# Refining a nanobody against nuclear transport factor 2

The target was nuclear transport factor 2: MADINAVAKAFTEFYYRTFDNDREQLYSLYRDFSMLTFEGQQFSGANNIKTKLVVSMHHEVSTTDAQPAGPAGDIIVLVTGALRIDEEPNPQMFSQTFHLIPENDSYYVLNDIFRLNYGV

The starting nanobody was: EVQLVESGGGLVQPGGSLRLSCAASGFTLRDYDVIHWVRRAPGKGEELVARIILLLGTTYYADSVKGRFTISADISKNTAYLQMNSLRVEDTAVYYCARSYLFDLPRGPLDYLQHWGQGTLVTVSS

Predicted starting complex, target first:
């Protein structure tokens, strides 16, 4: 069994570093059958997901949790953290879930769910 | 100025050994990196020789080099290596290293490879 915690940590570092510094490259993580839900709105396919990922943000990851998502080597990843949008001085809290599918010694994102956390 | 720099090539007799190095310059190797060695022999196309997924330590070798070549990496030294033992005349080629990511989309056999170096020549002759 692959070390899913190590893969999830590496994915989280890669994803947000790429998002914050070169976000146009992120669409290559998604397929035509992938889905992003962003604050309750659904985007299907890599091109549509890319149009949502162009907002200027800076992420600071707080936690990363991972579990195997079935017997085929899939990984589900839960991330929590803070982000700043544009020049806003106050960070907002967020949660994001990824479903990673192994393919050819690599992983792609099948499902991606993003939520801003407005306190508890 | 972001590049991989190969070194360690040279002239060697059949049965000899060489160790190639692939040093990252202008960037730091990360555990999600995948380092590849590709060779091009005179009059032939590119052949993927070996690759290593840095996070997992898993490796791939072409059938032509299995048991003779070993790929490794030392992230703290920002460098990957190809140890070539029991060299044969048919191993004569220019050896290149290149990078991909554990999370890249496949687009073709070599399409994801980035930061190709200039190559280092290995000549195996009597």
């Amino acid at each position: 069994m692959a070390d899913i915690n190590a893969v999830a940590k590496a994915f989280t570092e890669f994803y947000y570093r790429t998002f914050d510094n070169d976000r146009e490259q992120l669409y290559s993580l998604y397929r035509d059958f992938s889905m992003l839900t962003f604050e309750g709105q659904q985007f299907s396919g890599a091109n549509n997901i890319k149009t949502k990922l162009v907002v200027s943000m800076h992420h600071e990851v707080s936690t990363t949790d991972a579990q195997p998502a079935g017997p085929a080597g899939d990984i589900i990843v839960l991330v929590t953290g803070a982000l700043r949008i544009d020049e806003e001085p106050n960070p907002q809290m967020f949660s994001q879930t990824f479903h990673l599918i192994p393919e050819n010694d690599s992983y792609y994102v099948l499902n991606d769910i993003f939520r801003l956390n407005y306190g508890v | 100025e972001v590049q991989l720099v190969e070194s360690g090539g040279g002239l060697v007799q059949p049965g000899g050994s060489l160790r190639l190095s692939c040093a990252a310059s202008g960037f730091t190797l990360r555990d999600y990196d995948v380092i590849h060695w590709v060779r091009r022999a005179p009059g032939k196309g590119e052949e993927l020789v070996a690759r290593i997924i840095l996070l997992l330590g898993t490796t791939y070798y072409a059938d032509s080099v299995k048991g003779r070549f070993t790929i490794s990496a030392d992230i703290s030294k920002n460098t990957a290596y190809l140890q070539m033992n029991s060299l044969r005349v048919e191993d004569t080629a220019v050896y290149y290293c290149a990078r991909s990511y554990l999370f890249d989309l496949p687009r073709g056999p070599l399409d994801y490879l980035q930061h190709w170096g200039q190559g280092t020549l290995v000549t195996v002759s009597s």

Residues are numbered sequentially along each chain, not by an antibody convention. All structures and outcomes here were computed, and none was tested experimentally.

The site combined a largely hydrophobic helical surface, including target A6, V7, A10, F11 and F14, with a loop and strand carrying D105, S106 and Y107. The binder's CDR3 placed Y101 and F103 against the helix and L102 along the strand, while Y32 of CDR1 and L55 of CDR2 covered more of the helix. Binder R30 and D31 lay near like charges, target R17 and E13 respectively.

Each step was compared with the parent sequence, the best design up to that point.

## Step 1: L55→K/L102→H

The pair L55→K/L102→H was predicted to be severely damaging. Binder L55 had rested on target A6 and V7, and L102 had packed against target Y107 while hydrogen-bonding to the strand through its backbone. The variant could not be placed reliably. Both leucines became polar, so either mutation could have been responsible.

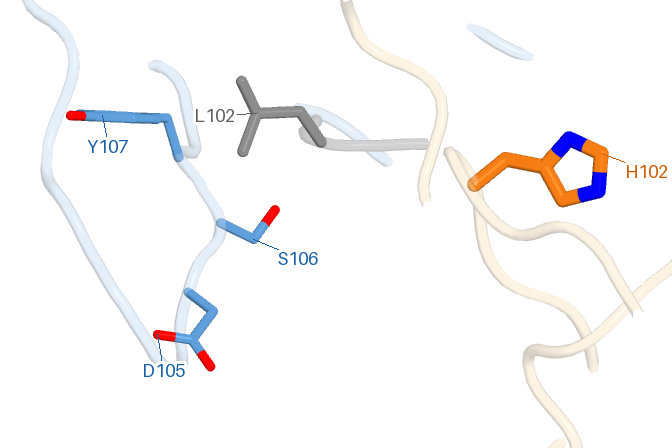
L102→H overlaid on the parent pose, with the old side chain gray, the new one orange and target D105, S106 and Y107 blue. These views use one predicted model apiece and draw its polar contacts as dashes; the discussion ignores those that don't recur across predictions.

## Step 2: L102→Y

L102→Y gave a large predicted gain and entered the parent sequence. The tyrosine kept the backbone hydrogen bond to target S106 but left Y107, packing instead against D105 and S106 and hydrogen-bonding to the D105 backbone. This fit apparently outweighed losses elsewhere: binder R51's salt bridge and I53's packing with target D105, and binder F103's contact with target Y107.

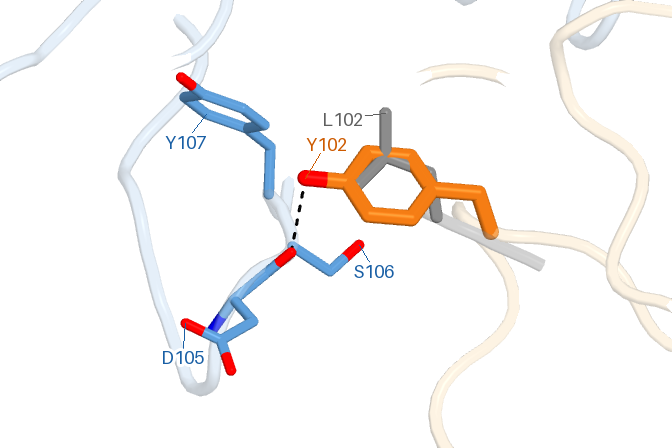
L102→Y beside target D105, S106 and Y107.

## Step 3: Y32→M

Predicted binding was sharply reduced by Y32→M. The CDR1 tyrosine had lain across target A10, E13 and F14, and no dependable complex emerged with methionine. A flexible chain may be a poor substitute for a broad, rigid ring.

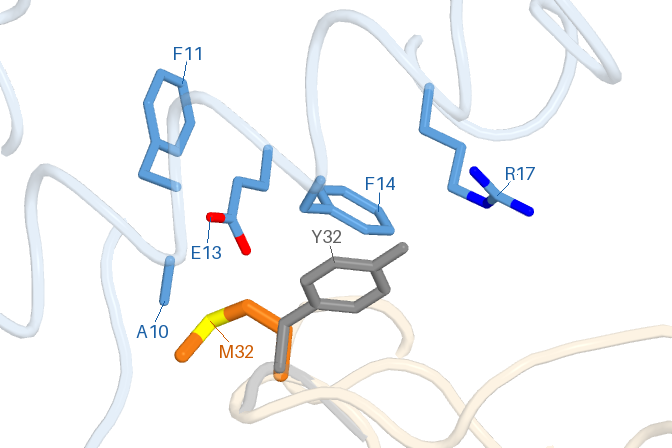
Y32→M overlaid on the parent pose near target A10, E13 and F14.

## Step 4: R30→D/Y101→D

R30→D/Y101→D was predicted to impair binding greatly, leaving the nanobody's position uncertain. Binder R30 had been near target R17, while binder Y101 had contacted target F14 and Q25. Aspartate at position 30 should relieve repulsion, so a charge beside target F14 seemed the likelier problem, although the two were not separated.

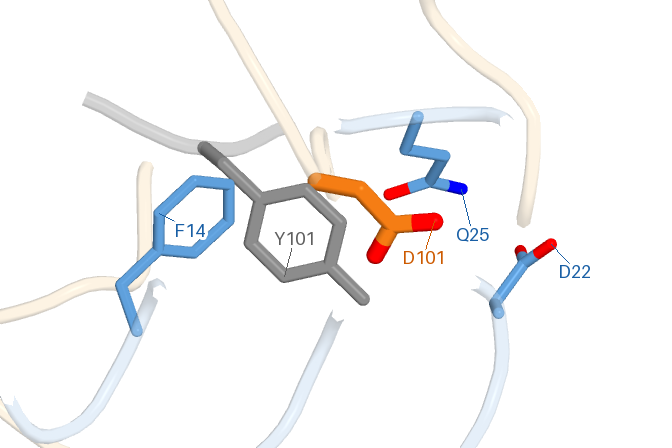
Y101→D overlaid on the parent pose near target F14, D22 and Q25.

## Step 5: F103→Y

A large predicted loss followed F103→Y. The phenylalanine had nestled among target V7, A10, F11 and F14, whereas the variant had no convincing placement. This nonpolar patch probably offered the added hydroxyl neither room nor a partner.

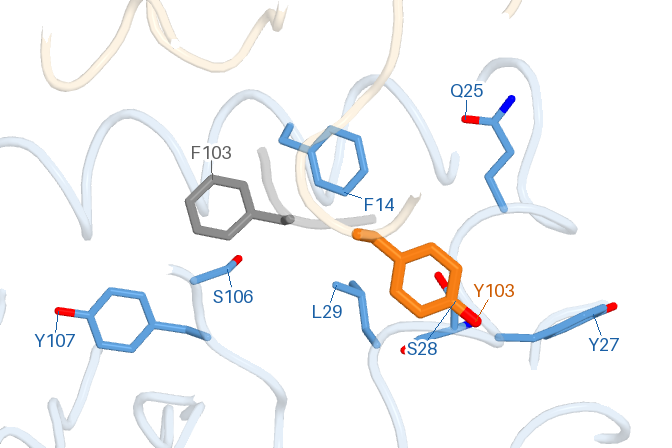
F103→Y overlaid on the parent pose near target F14, S28 and L29.

## Step 6: F103→V

F103→V was predicted to diminish binding severely, and no reliable arrangement was found. Valine is hydrophobic, but it was presumably too short to cover target V7, A10, F11 and F14 as the ring had.

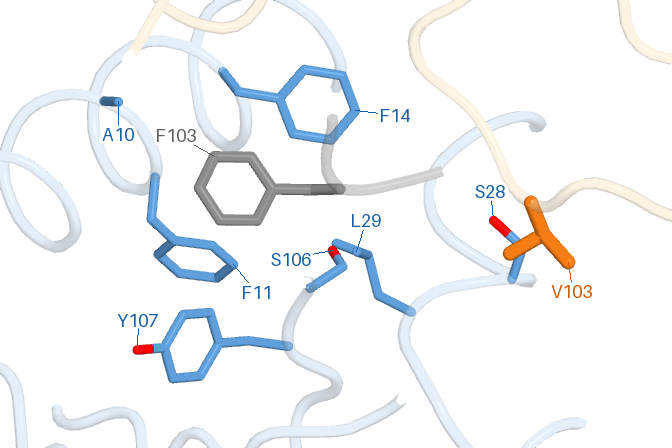
F103→V overlaid on the parent pose near target A10, F11 and F14.

## Step 7: Y32→R

Y32→R was predicted to be highly damaging. Arginine could in principle pair with target E13, but no trustworthy complex supported that idea. As with methionine, losing the ring against target A10 and F14 was a plausible cause.

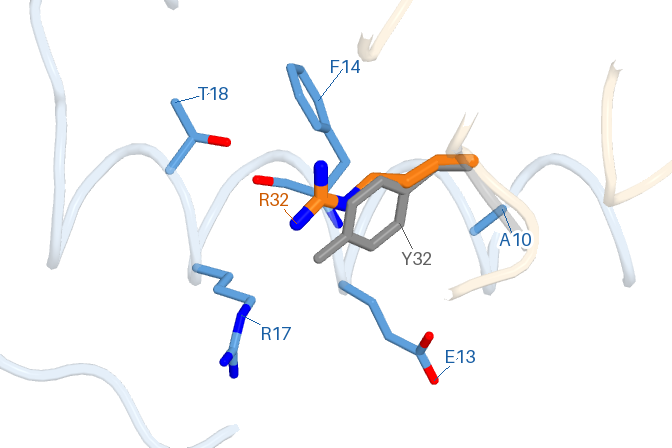
Y32→R overlaid on the parent pose near target A10, E13, F14 and R17.

## Step 8: D104→L/P106→G

D104→L/P106→G was predicted to boost binding greatly, and both mutations were carried forward. Binder D104 had hydrogen-bonded to target S28, whereas leucine packed against target F14, Q25 and L29, extending the hydrophobic contact of CDR3. Binder position 106 made no lasting contact before or after. The new packing offered the simplest explanation, but glycine may also have helped by freeing the loop.

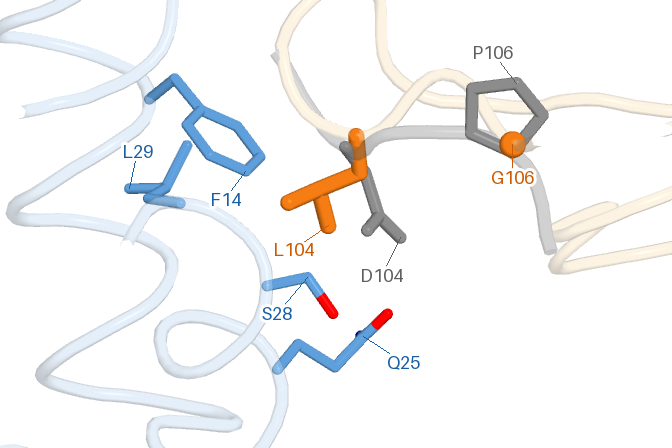
D104→L/P106→G with target F14, Q25, S28 and L29.

## Step 9: F103→Q

With F103→Q, predicted binding fell steeply and the binding mode became uncertain. A polar amide was probably ill suited to target V7, A10, F11 and F14, whose side chains had surrounded the ring and could not satisfy the amide's hydrogen bonds.

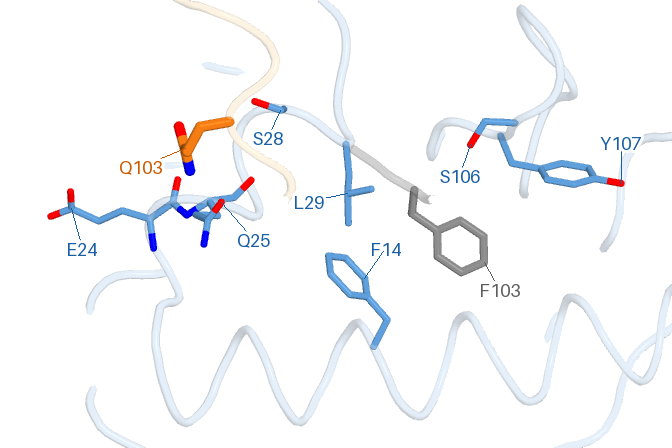
F103→Q overlaid on the parent pose near target F14, S28 and L29.

## Step 10: P109→G

P109→G was predicted to be tolerated, with no clear gain, and was not retained. Neither residue at this CDR3 position engaged the target consistently. Binder Y102 and F103 gained packing against target Y107, without evident benefit.

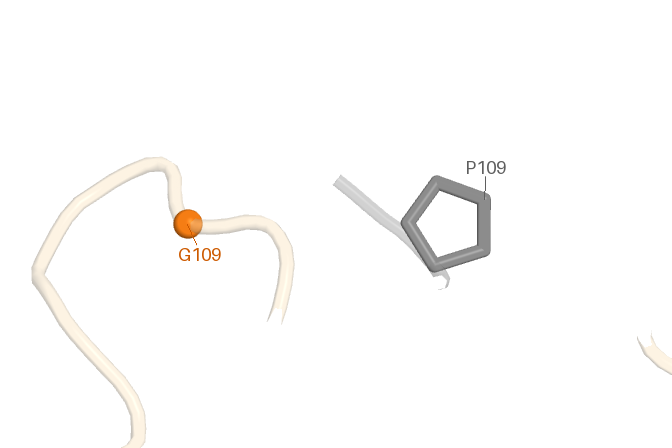
P109→G with the parent binder overlaid on the new pose and no target residue near enough to draw.

## Step 11: Y112→Q

Predicted binding was essentially unchanged by Y112→Q, so the parent sequence stood. The CDR3 tyrosine had hydrogen-bonded to target S28, while glutamine made no persistent contact, suggesting that the bond contributed little.

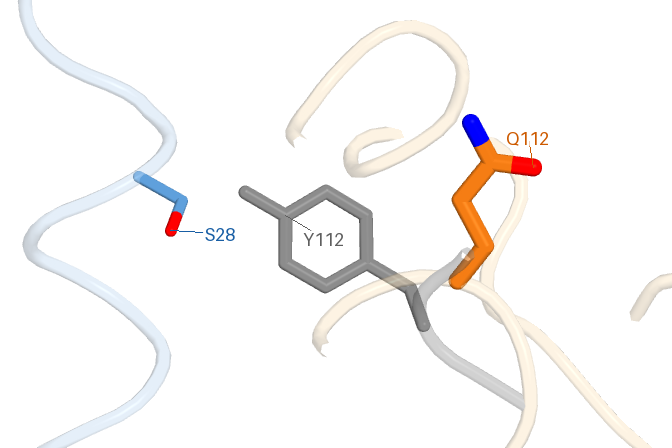
Y112→Q beside target S28.

## Step 12: R30→Q/F103→W

R30→Q/F103→W brought a large predicted loss, with no well-defined complex. Glutamine removed the like charge near target R17, but tryptophan may have been too bulky for the space among target V7, A10, F11 and F14. Neither mutation was tested alone.

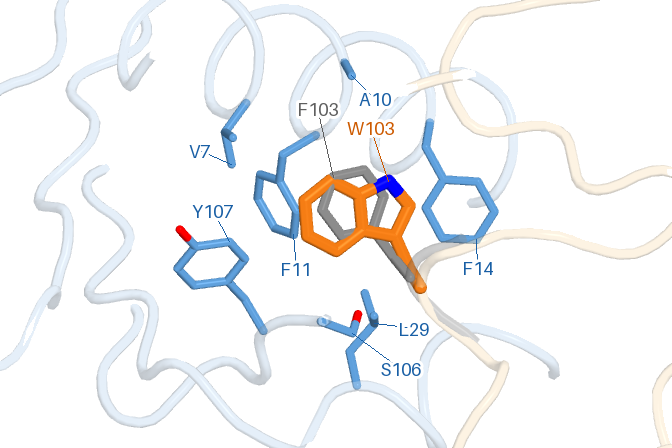
F103→W among target V7, A10, F11 and F14.

## Step 13: D31→S

D31→S was predicted to be roughly neutral and was not kept. The CDR1 aspartate had only grazed target A10, and serine brushed A10 and E13, as expected of a position on the rim.

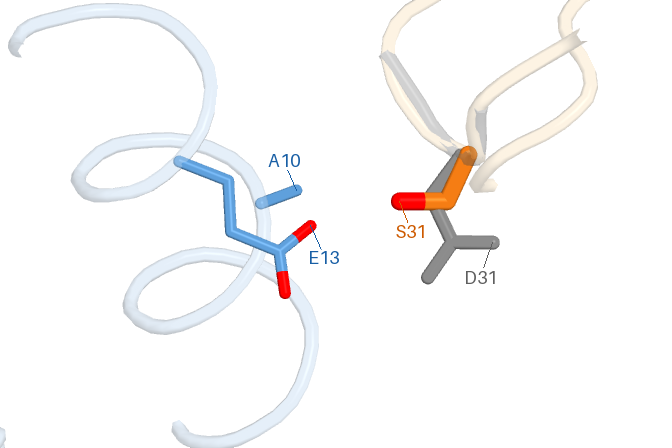
D31→S beside target A10 and E13.

## Step 14: Y32→F/F103→H

Y32→F/F103→H was predicted to impair binding severely, and the variant's contacts could not be established. Binder Y32, previously against target E13 and F14, lost only its hydroxyl, while histidine brought a smaller, polar ring to the position facing the nonpolar patch. Earlier results cast suspicion on the histidine without clearing Y32→F.

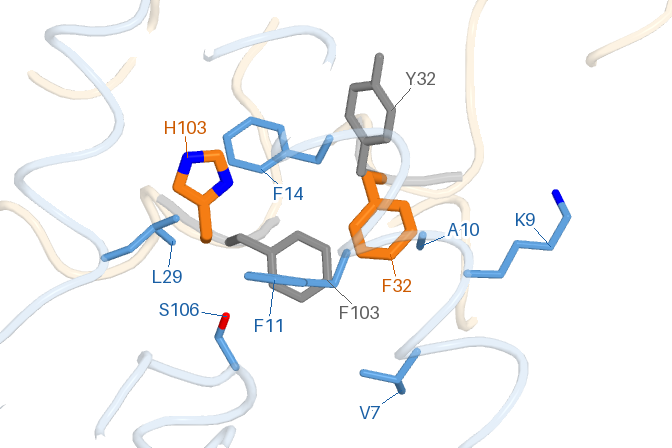
Y32→F/F103→H overlaid on the parent pose near target V7, A10, F11 and F14.

## Step 15: Y32→F/F103→I

Predicted binding was greatly reduced by Y32→F/F103→I, which yielded no credible placement. Branched isoleucine probably could not reproduce a flat ring's fit against target V7, A10, F11 and F14. The role of the binder's Y32 hydroxyl remained unresolved.

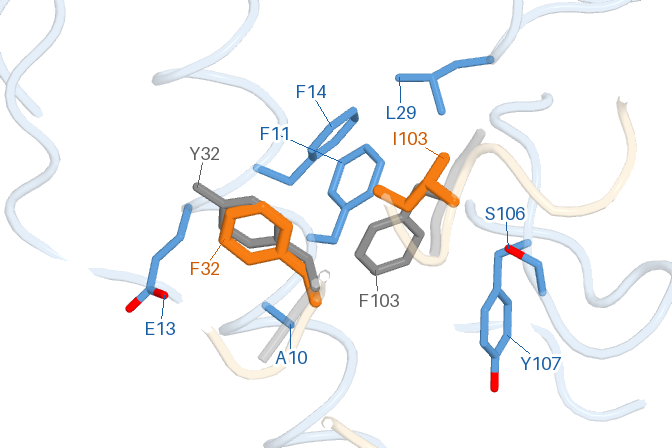
Y32→F/F103→I overlaid on the parent pose near target A10, F11, E13 and F14.

## Step 16: Y32→L/Q114→N

Y32→L/Q114→N was predicted to be very damaging. Leucine contacted target A10 and F14 where tyrosine had covered E13 and F14, and shortening binder Q114 removed its hydrogen bond to target Q25. Binder Y101 also came off target F14, and binder L104 off target L29. A salt bridge from binder R51 to target D105 and a backbone hydrogen bond from binder G106 to target N104 appeared, but apparently did not compensate. Either mutation could have driven this rearrangement.

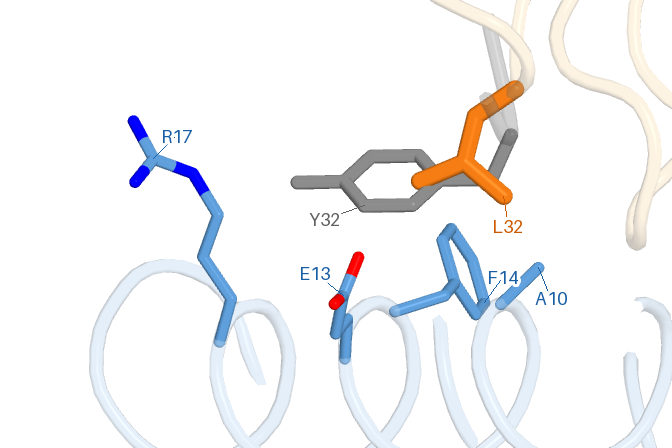
Y32→L beside target A10, E13, F14 and R17.

## Step 17: L56→F

L56→F left predicted binding about the same and was not adopted. The CDR2 leucine had lightly touched target A2 and D105, whereas phenylalanine packed against V7. Extra hydrophobic contact at this edge seemed to add little.

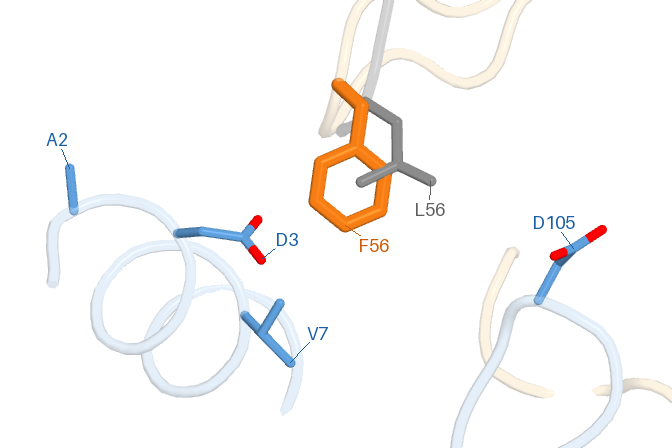
L56→F near target A2, D3, V7 and D105.

## Step 18: Y101→A

Y101→A was predicted to diminish binding, though less than the earlier losses. Alanine still contacted target F14, but presumably covered less of it than tyrosine had. New packing by binder Y32, F103 and R107 against target A10, Y107 and S28, respectively, did not make up the difference.

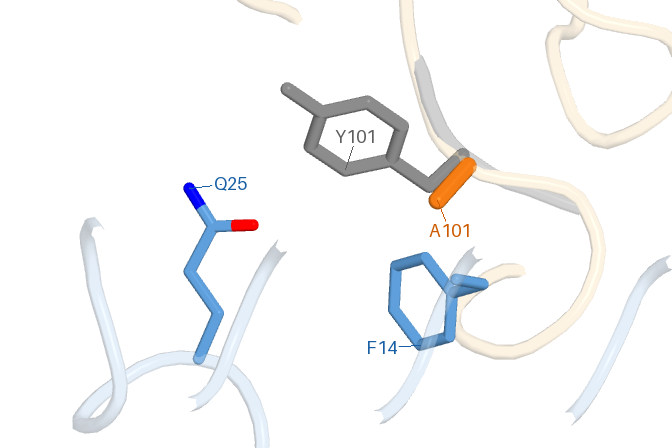
Y101→A beside target F14 and Q25.

## The final design and its interface

The best design came from step 8 and carried L102→Y/D104→L/P106→G, a large predicted gain over the start, with a confidently modelled interface.

Its sequence was: EVQLVESGGGLVQPGGSLRLSCAASGFTLRDYDVIHWVRRAPGKGEELVARIILLLGTTYYADSVKGRFTISADISKNTAYLQMNSLRVEDTAVYYCARSYYFLLGRGPLDYLQHWGQGTLVTVSS

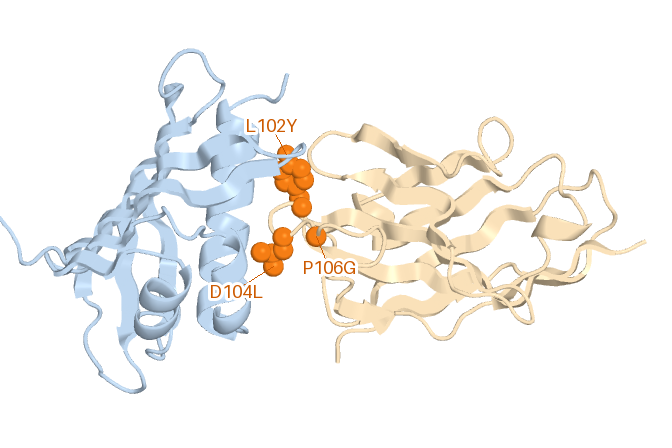
The final complex, with the target pale blue, the binder pale orange and side chains that differ from the start as orange spheres.

The predictions favored a cluster of aromatic and hydrophobic binder residues around target F14. Binder position 103 called for phenylalanine against target V7, A10, F11 and F14: tyrosine, valine and glutamine each fared badly alone, as did tryptophan, histidine and isoleucine in pairs. Tyrosine was preferred at binder positions 32 and 101, probably for its broad ring, and at 102, where it could both pack and hydrogen-bond at target D105. Leucine at binder 104, introduced with glycine at 106, extended the cluster to target Q25 and L29.

Binder positions 31, 56, 109 and 112 each tolerated the one mutation tried, while the roles of R30, L55 and Q114 were never isolated. For this target, the predictions favored keeping the central rings and adding nonpolar packing beside them, and avoiding smaller or charged side chains at binder 32 and 101 or any change in size or polarity at 103.